The target was an SCP2 domain-containing protein from Actinomycetes.

Target sequence: MAESVSELLRRSVRQLETEVPDSYRHTLDALGPLAVALSVDGERFSLSGGDRLVVTDGEPADAAVSITTSRATMLDVLDAHVALTDAVEAGAVEVRGSLEHVLRAHDTLRAYVHAATRAPSHHGLLDALRAS

Starting minibinder sequence: SSEEIEKALDKADKKFEKFVKKYKKKKDNDDDDDDEAERALIMILAAFFLTLIIFFYPLFGGGDGGEFAEALLDILDNLA

This is the structural model for those sequences.
């Protein structure tokens, strides 16, 4: 049974809180009062803060930042089938929000990735380096 | 390795900040530079999208981390 993107993210958030609580706290602080809505392949969910990072199904009407993209486009860029800037110009990623809110969302994403690189549960996906 | 992923993330962040500064400078100076401001916005969004790809990759059950890091660094080297 395949997990949805929101379920995967919810599990990831739980693992970070457990494994790297200081880095998790930094990510929560970076997010602050912002609610970030995401849509991946039509699946809508959001990330918000408070006492904890919370992943909520659905798109809140008051999200300060809204991001829409697809799994296929991310893989096409990674596989060099399409240039990153060409994908952006074609509308393969859509971002709604003020520049200030987008900057904060970016800082939050950056903090999250830094936390994930330090979490043992995520090392197999981020840290594996294979010869050939 | 996680070190290579963090290096790629730091490069993406520096490019993001660079393009944001360019955008703000063009917006502050003269409205007839709309084409340059639009290009700066495209580059901001490209750097943001790359960070987003890094964010989602482990959630999608990504494969060889070495190939992922190499792809990211290639993308960053080609991002003007």

All structures and outcomes below were predicted computationally, and none was tested in the laboratory.

## Variant 1

Asp13→Asn + Pro58→Val was computed to be favorable and became the working design. In binder helix 1, Asn13 replaced a salt bridge to target Arg110 with a hydrogen bond and removed a negative charge near target Asp107. In helix 2, Pro58 had only grazed the target, whereas Val58 packed against its Val113 and Ala116. Reduced repulsion, added hydrophobic contact or both may have helped.

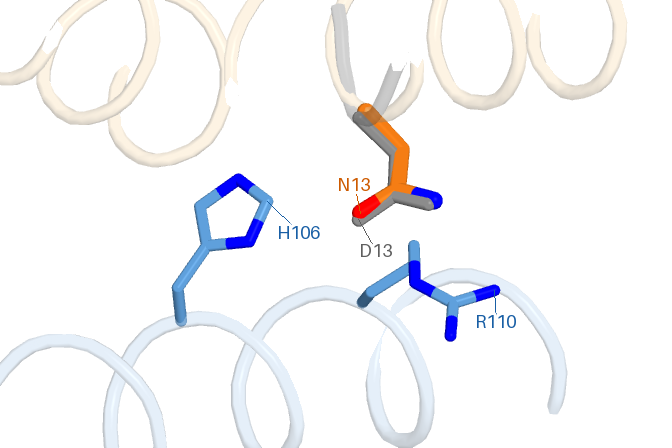
Asp13→Asn beside target His106 and Arg110, with the old side chain in gray, the new one in orange and target residues in blue. These views use one predicted model apiece and draw its polar contacts as dashes; a bond that most other predictions lack is treated as absent in the text.

## Variant 2

Phe49→Trp + Leu50→Gln + Phe55→Gln + Leu59→Ile was computed to be strongly unfavorable, leaving no reliable binding mode. All four helix 2 positions had made hydrophobic contacts, including Leu50 with target Leu84, and Phe55 with target Leu9, Leu109 and Tyr112. Polar glutamines plausibly suited these surfaces poorly, and tryptophan may have crowded position 49.

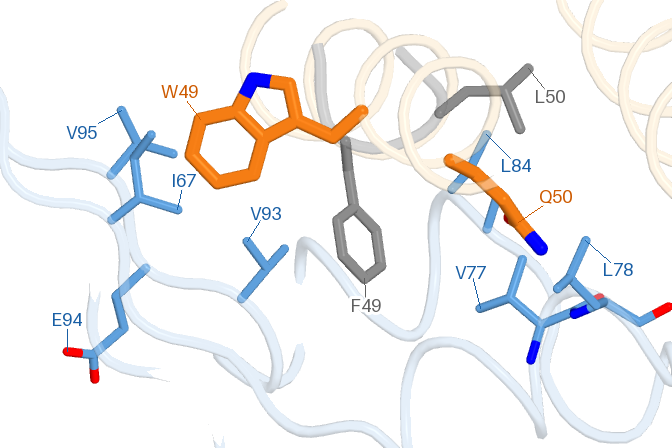
Phe49→Trp + Leu50→Gln, overlaid on the earlier design's pose, near target Val77, Leu84 and Val93.

## Variant 3

A favorable outcome was computed for Leu45→Val + Phe49→Tyr, and both were carried forward. Tyr49 retained the phenylalanine's packing against target Thr69, Thr73, Met74, Leu84 and Val93 while adding hydrogen bonds to Thr69 and the Met74 backbone. The shorter Val45 kept target Val88 but lost Val95 in this model. The added hydroxyl offered a plausible explanation, although it was not tested alone.

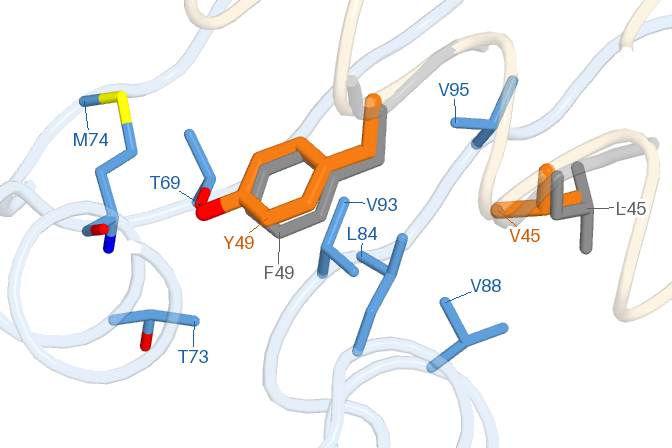
Phe49→Tyr + Leu45→Val among target Thr69, Met74, Leu84, Val88 and Val95.

## Variant 4

Phe16→Ile + Tyr23→Gln + Ile53→Val + Gly62→Ala was computed to be highly unfavorable, and the binder could not be placed with confidence. In helix 1, Phe16 had covered target Val102, Leu103 and His106, and Tyr23 had met target Leu99. Ile53 had reached target Met74 and Leu78, while loop residue Gly62 contributed little contact. Shrinking several packing side chains together may have removed too much hydrophobic surface.

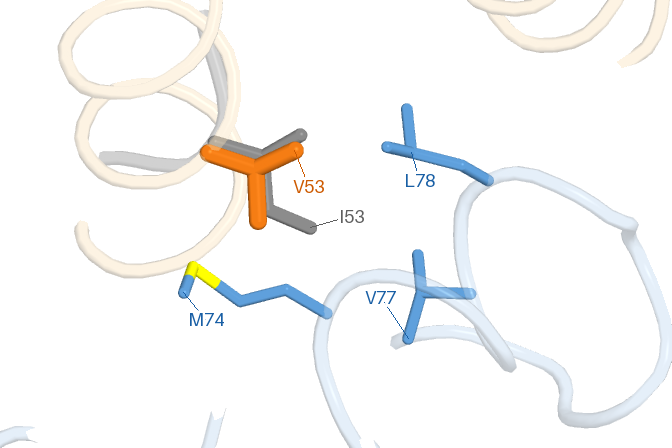
Ile53→Val beside target Met74, Val77 and Leu78.

## Variant 5

Ala37→Arg + Ile42→Thr was computed to be roughly neutral and was not adopted. Position 37, early in helix 2, made no persistent target contact with either side chain. Thr42 lost the isoleucine's contact with target Thr85 but kept Val88 and Glu89, suggesting that this partly polar edge tolerated a smaller residue.

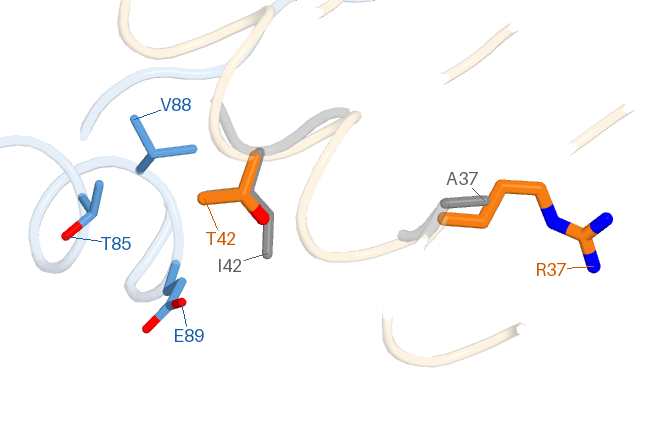
Ile42→Thr + Ala37→Arg, shown with target Thr85, Val88 and Glu89.

## Variant 6

Lys26→Phe + Ile42→Thr + Ile53→Leu + Ala80→Asp was computed to be favorable, and all four entered the working design. Leu53 met target Met74 and Leu78 as isoleucine had, Thr42 retained only target Val88, and binder Tyr49 lost its packing against target Met74. Binder positions 26 and 80 had no lasting target contact before or after. The contacts did not explain the gain.

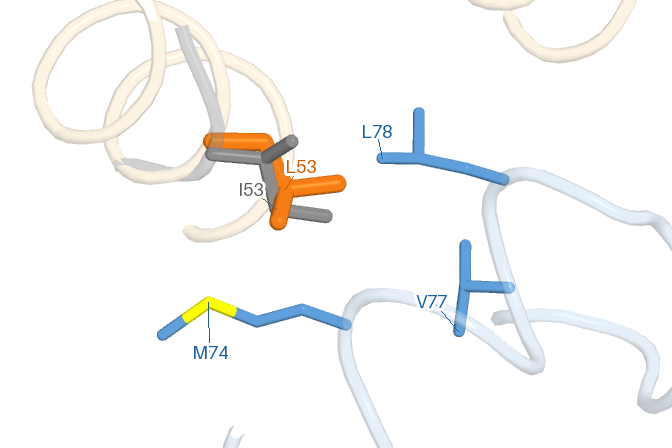
Ile53→Leu beside target Met74, Val77 and Leu78.

## Variant 7

Little change was computed for Asp10→Leu + Phe60→Leu, so the working design stayed as it was. Asp10 had only brushed target His114, and Leu10 found no regular partner. At the end of helix 2, Phe60 had packed against target Val5 and Leu8, whereas Leu60 made only marginal contacts. The aromatic ring therefore appeared dispensable in this combination.

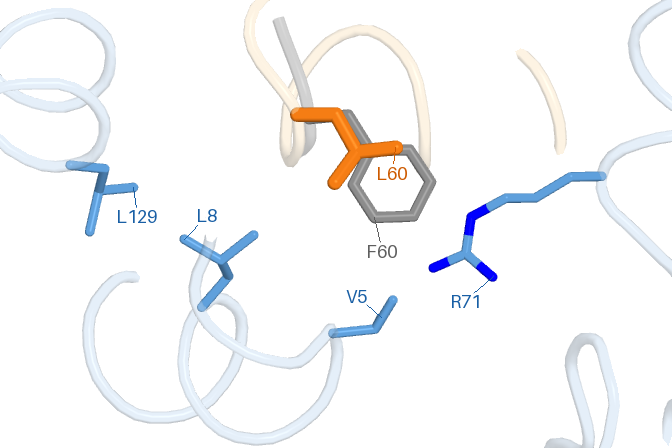
Phe60→Leu near target Val5, Leu8, Arg71 and Leu129.

## Variant 8

Phe48→Gly + Leu59→Arg + Ala71→Ile + Leu72→Arg was computed to be severely unfavorable and yielded no dependable complex. Phe48 had filled a pocket formed by target Ile67, Val95, Val102, Ala105, His106 and Leu109. Glycine would leave it empty and could weaken helix 2. The arginines also put charge where binder Leu59 had met target Leu8 and Leu9, and where binder Leu72 had met target Leu78, so no single cause could be assigned.

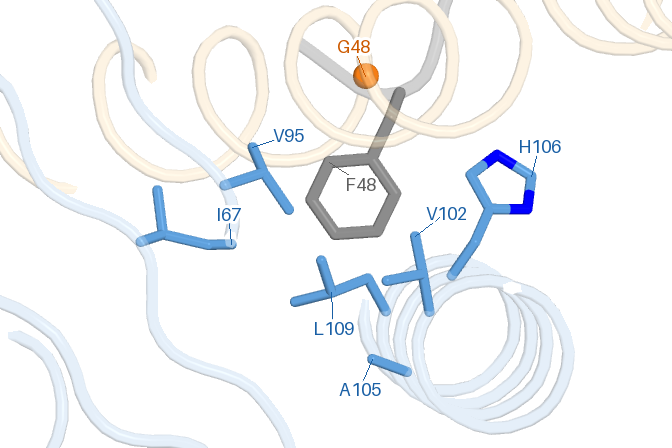
Phe48→Gly among target Ile67, Val95, Val102, Ala105, His106 and Leu109.

## Variant 9

For Tyr49→Arg + Leu59→Phe, the computed outcome was strongly unfavorable. The binder shifted, and Arg49 hydrogen-bonded to the backbone of target Val88 and Val93, giving up the tyrosine's contacts with Thr69 and Leu84. Phe59 kept target Leu8 and Leu9 and added Ser12 and Leu125, but binder Thr42 and Val45 lost their packing. A flexible, charged side chain was probably a poor replacement for the ring at position 49.

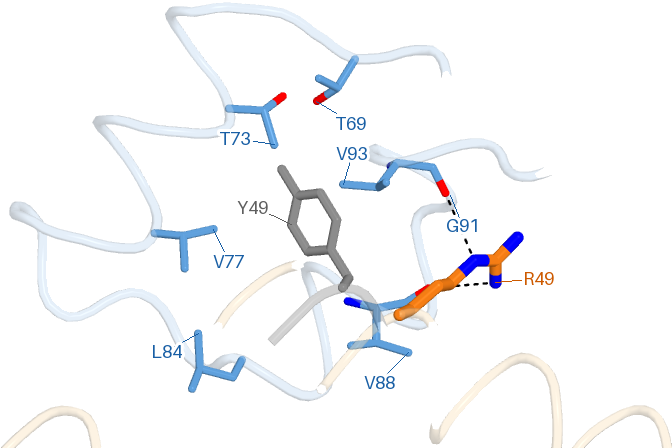
Tyr49→Arg near target Thr69, Leu84, Val88 and Val93.

## Variant 10

Val20→Phe + Phe48→Val + Tyr49→Leu + Phe56→Ser was computed to be very unfavorable, with no well-defined pose. It enlarged the residue facing target Leu103 and removed three aromatic rings from helix 2, including Phe56, which had reached target Leu38, Val40 and Met74. The smaller replacements presumably left the hydrophobic site underfilled.

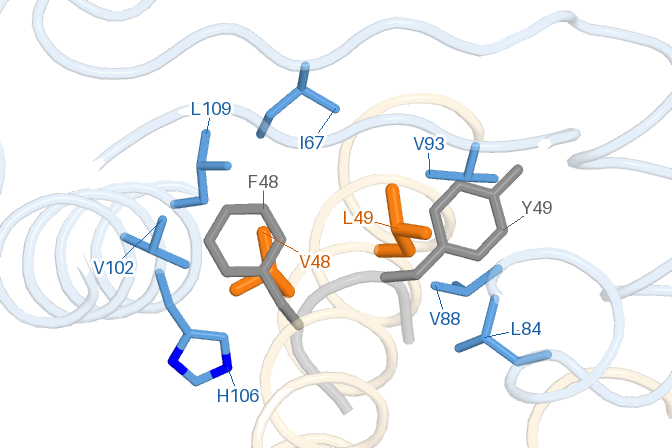
Tyr49→Leu + Phe48→Val near target Ile67, Leu84, Val93, Val102 and Leu109.

## Variant 11

Arg39→Met + Leu59→Glu + Leu72→Glu + Ile75→Leu was computed to be highly unfavorable, and the binder's placement became uncertain. Arg39 had lacked a stable target partner, while Ile75 in helix 3 had packed against target Val77 and Leu84. Both glutamates replaced leucines that had rested on target leucines, where burying a carboxylate would probably be costly.

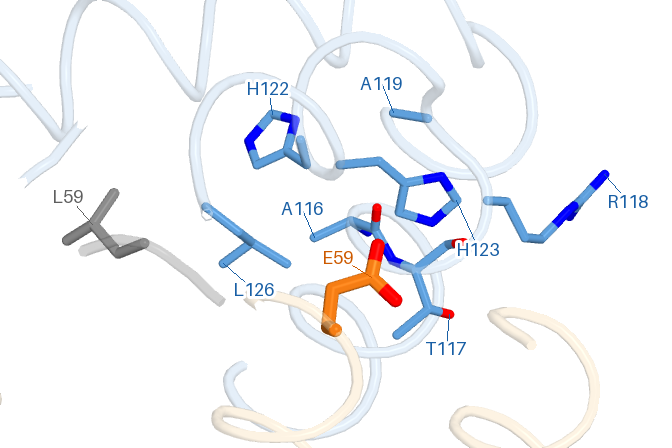
Leu59→Glu, overlaid on the earlier design's pose, near target Ala116, His122 and Leu126.

## Variant 12

Thr42→Ile + Phe60→Ile was computed to be strongly unfavorable and produced no trustworthy pose. Thr42 had touched target Val88, and Phe60 had met target Val5 and Leu8. Because earlier designs had accommodated Ile42, the substitution at position 60 was the likelier cause. Leucine had been tolerated there, pointing tentatively to isoleucine's β-branched shape rather than loss of the ring.

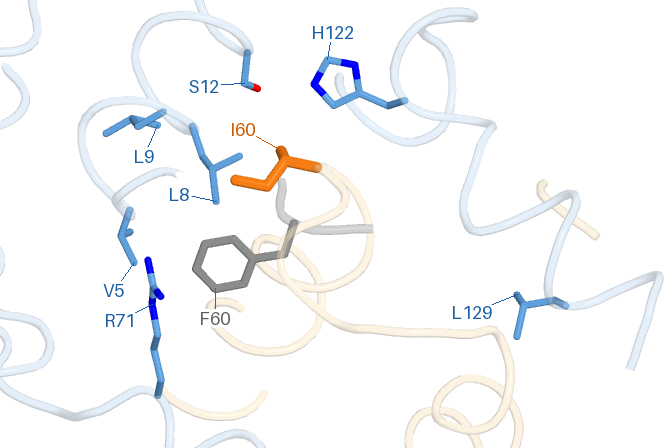
Phe60→Ile near target Val5, Leu8, Leu9 and Arg71.

## Variant 13

An unfavorable result was computed for Ile5→Val + Glu6→Met + Leu53→Phe + Leu79→Gly. Val5 and Met6 both packed against target Thr117, but the hydrogen bond from Glu6 to that residue disappeared. Phe53 kept target Met74 and lost Leu78, while Gly79 gave up a faint contact with target Thr85. The lost hydrogen bond or a poorer fit at position 53 may have outweighed the new packing.

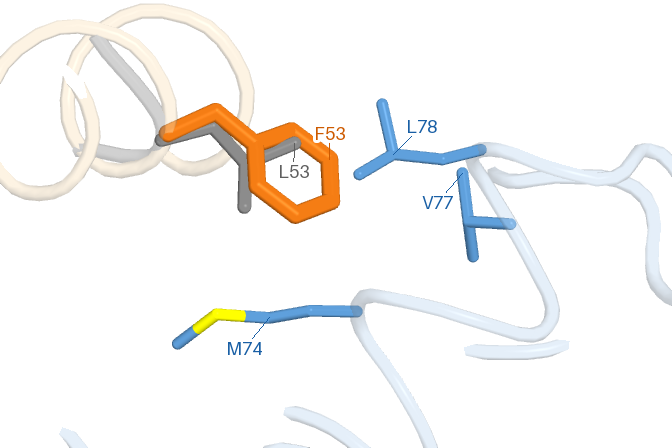
Leu53→Phe beside target Met74, Val77 and Leu78.

## Variant 14

Leu9→Lys + Ala46→Ser + Tyr57→Phe + Phe68→Leu was computed to be severely unfavorable, leaving the complex poorly defined. Binder Leu9 had packed against target Arg110, Val113 and His114, so lysine risked both lost packing and charge repulsion. Ser46 added polarity where alanine had met target Leu84. Tyr57 had made no sustained target contact, and Phe68 had rested on target Leu78. Their separate effects were unresolved.

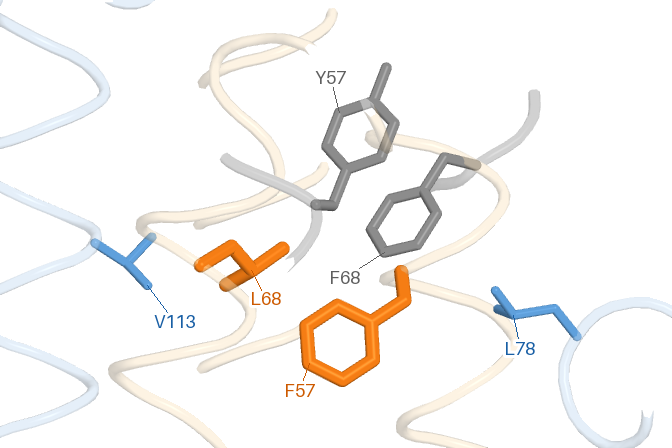
Tyr57→Phe + Phe68→Leu, overlaid on the earlier design's pose, with target Leu78 and Val113.

## Variant 15

Asn13→Trp + Phe16→Ser + Gly61→Ile + Ala71→Ile was computed to be unfavorable. Trp13 extended its packing to target Leu103 and Asp107, Ile61 reached target Arg130, and position 71 still only skimmed target Leu78. However, Ser16 largely abandoned the phenylalanine's contacts with target Val102, Leu103 and His106, and binder Ile54, Val58 and Leu59 also lost contacts. The additions apparently did not compensate.

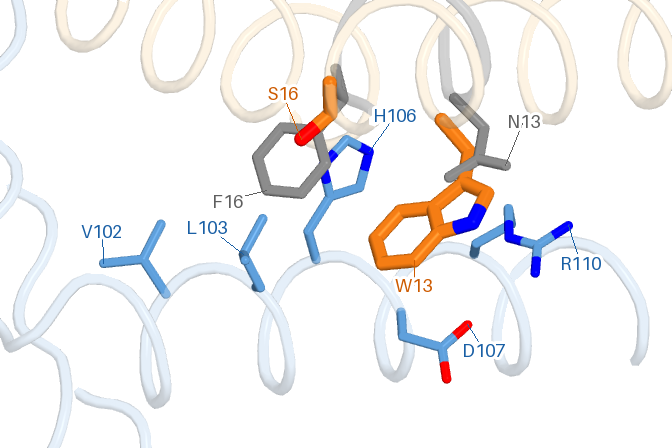
Asn13→Trp + Phe16→Ser along target Val102, Leu103, His106, Asp107 and Arg110.

## Variant 16

Thr42→Arg + Ile54→Leu + Leu59→Arg + Phe68→Leu was computed to be unfavorable. Arg42 formed a salt bridge with target Glu89, and Leu68 preserved contact with target Leu78. Arg59 left target Leu8 and Leu9 to hydrogen-bond with Ser12 and Gln15, while Leu54 loosened its contact with target Val113. The new polar interactions seemed not to offset the lost hydrophobic packing.

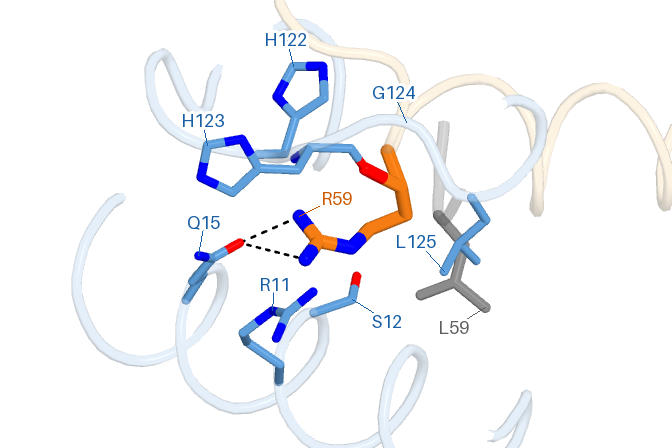
Leu59→Arg near target Ser12, Gln15 and His122.

## Final design and target preferences

Variant 6 was the best design overall, with a confidently predicted interface and a large computed improvement over the start. It carried Asp13→Asn + Lys26→Phe + Ile42→Thr + Leu45→Val + Phe49→Tyr + Ile53→Leu + Pro58→Val + Ala80→Asp.

Final sequence: SSEEIEKALDKANKKFEKFVKKYKKFKDNDDDDDDEAERALTMIVAAFYLTLLIFFYVLFGGGDGGEFAEALLDILDNLD

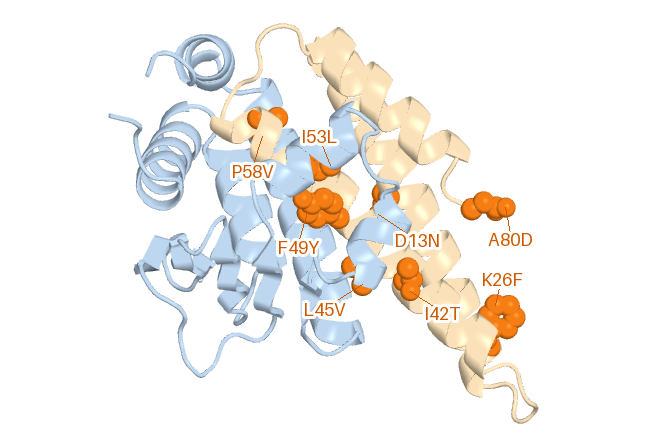
The final complex, with the target in pale blue, the binder in pale orange and side chains that differ from the start as orange spheres.

The predictions favored a largely hydrophobic helix 2, although no substitution was tested alone. Its aromatic anchors were Phe48 in the pocket between target Ile67 and Leu109, Tyr49 with its hydrogen bond to target Thr69, Phe55 against target Tyr112, and Phe56 against target Leu38 and Val40. Aliphatic residues at binder positions 53, 54, 58 and 59 extended this surface, and Phe68, Leu72 and Ile75 in helix 3 covered target Val77, Leu78 and Leu84. In helix 1, the preferred pattern was hydrophobic Leu9 and Phe16, neutral Asn13, and Glu6 hydrogen-bonded to target Thr117. Binder position 42 accepted isoleucine or threonine, and position 60 phenylalanine or leucine.

The predictions disfavored combinations that shrank binder Phe16 or the aromatic anchors, placed charge at binder positions 9, 49, 59 or 72, introduced isoleucine at position 60, or traded hydrophobic packing for peripheral polar contacts.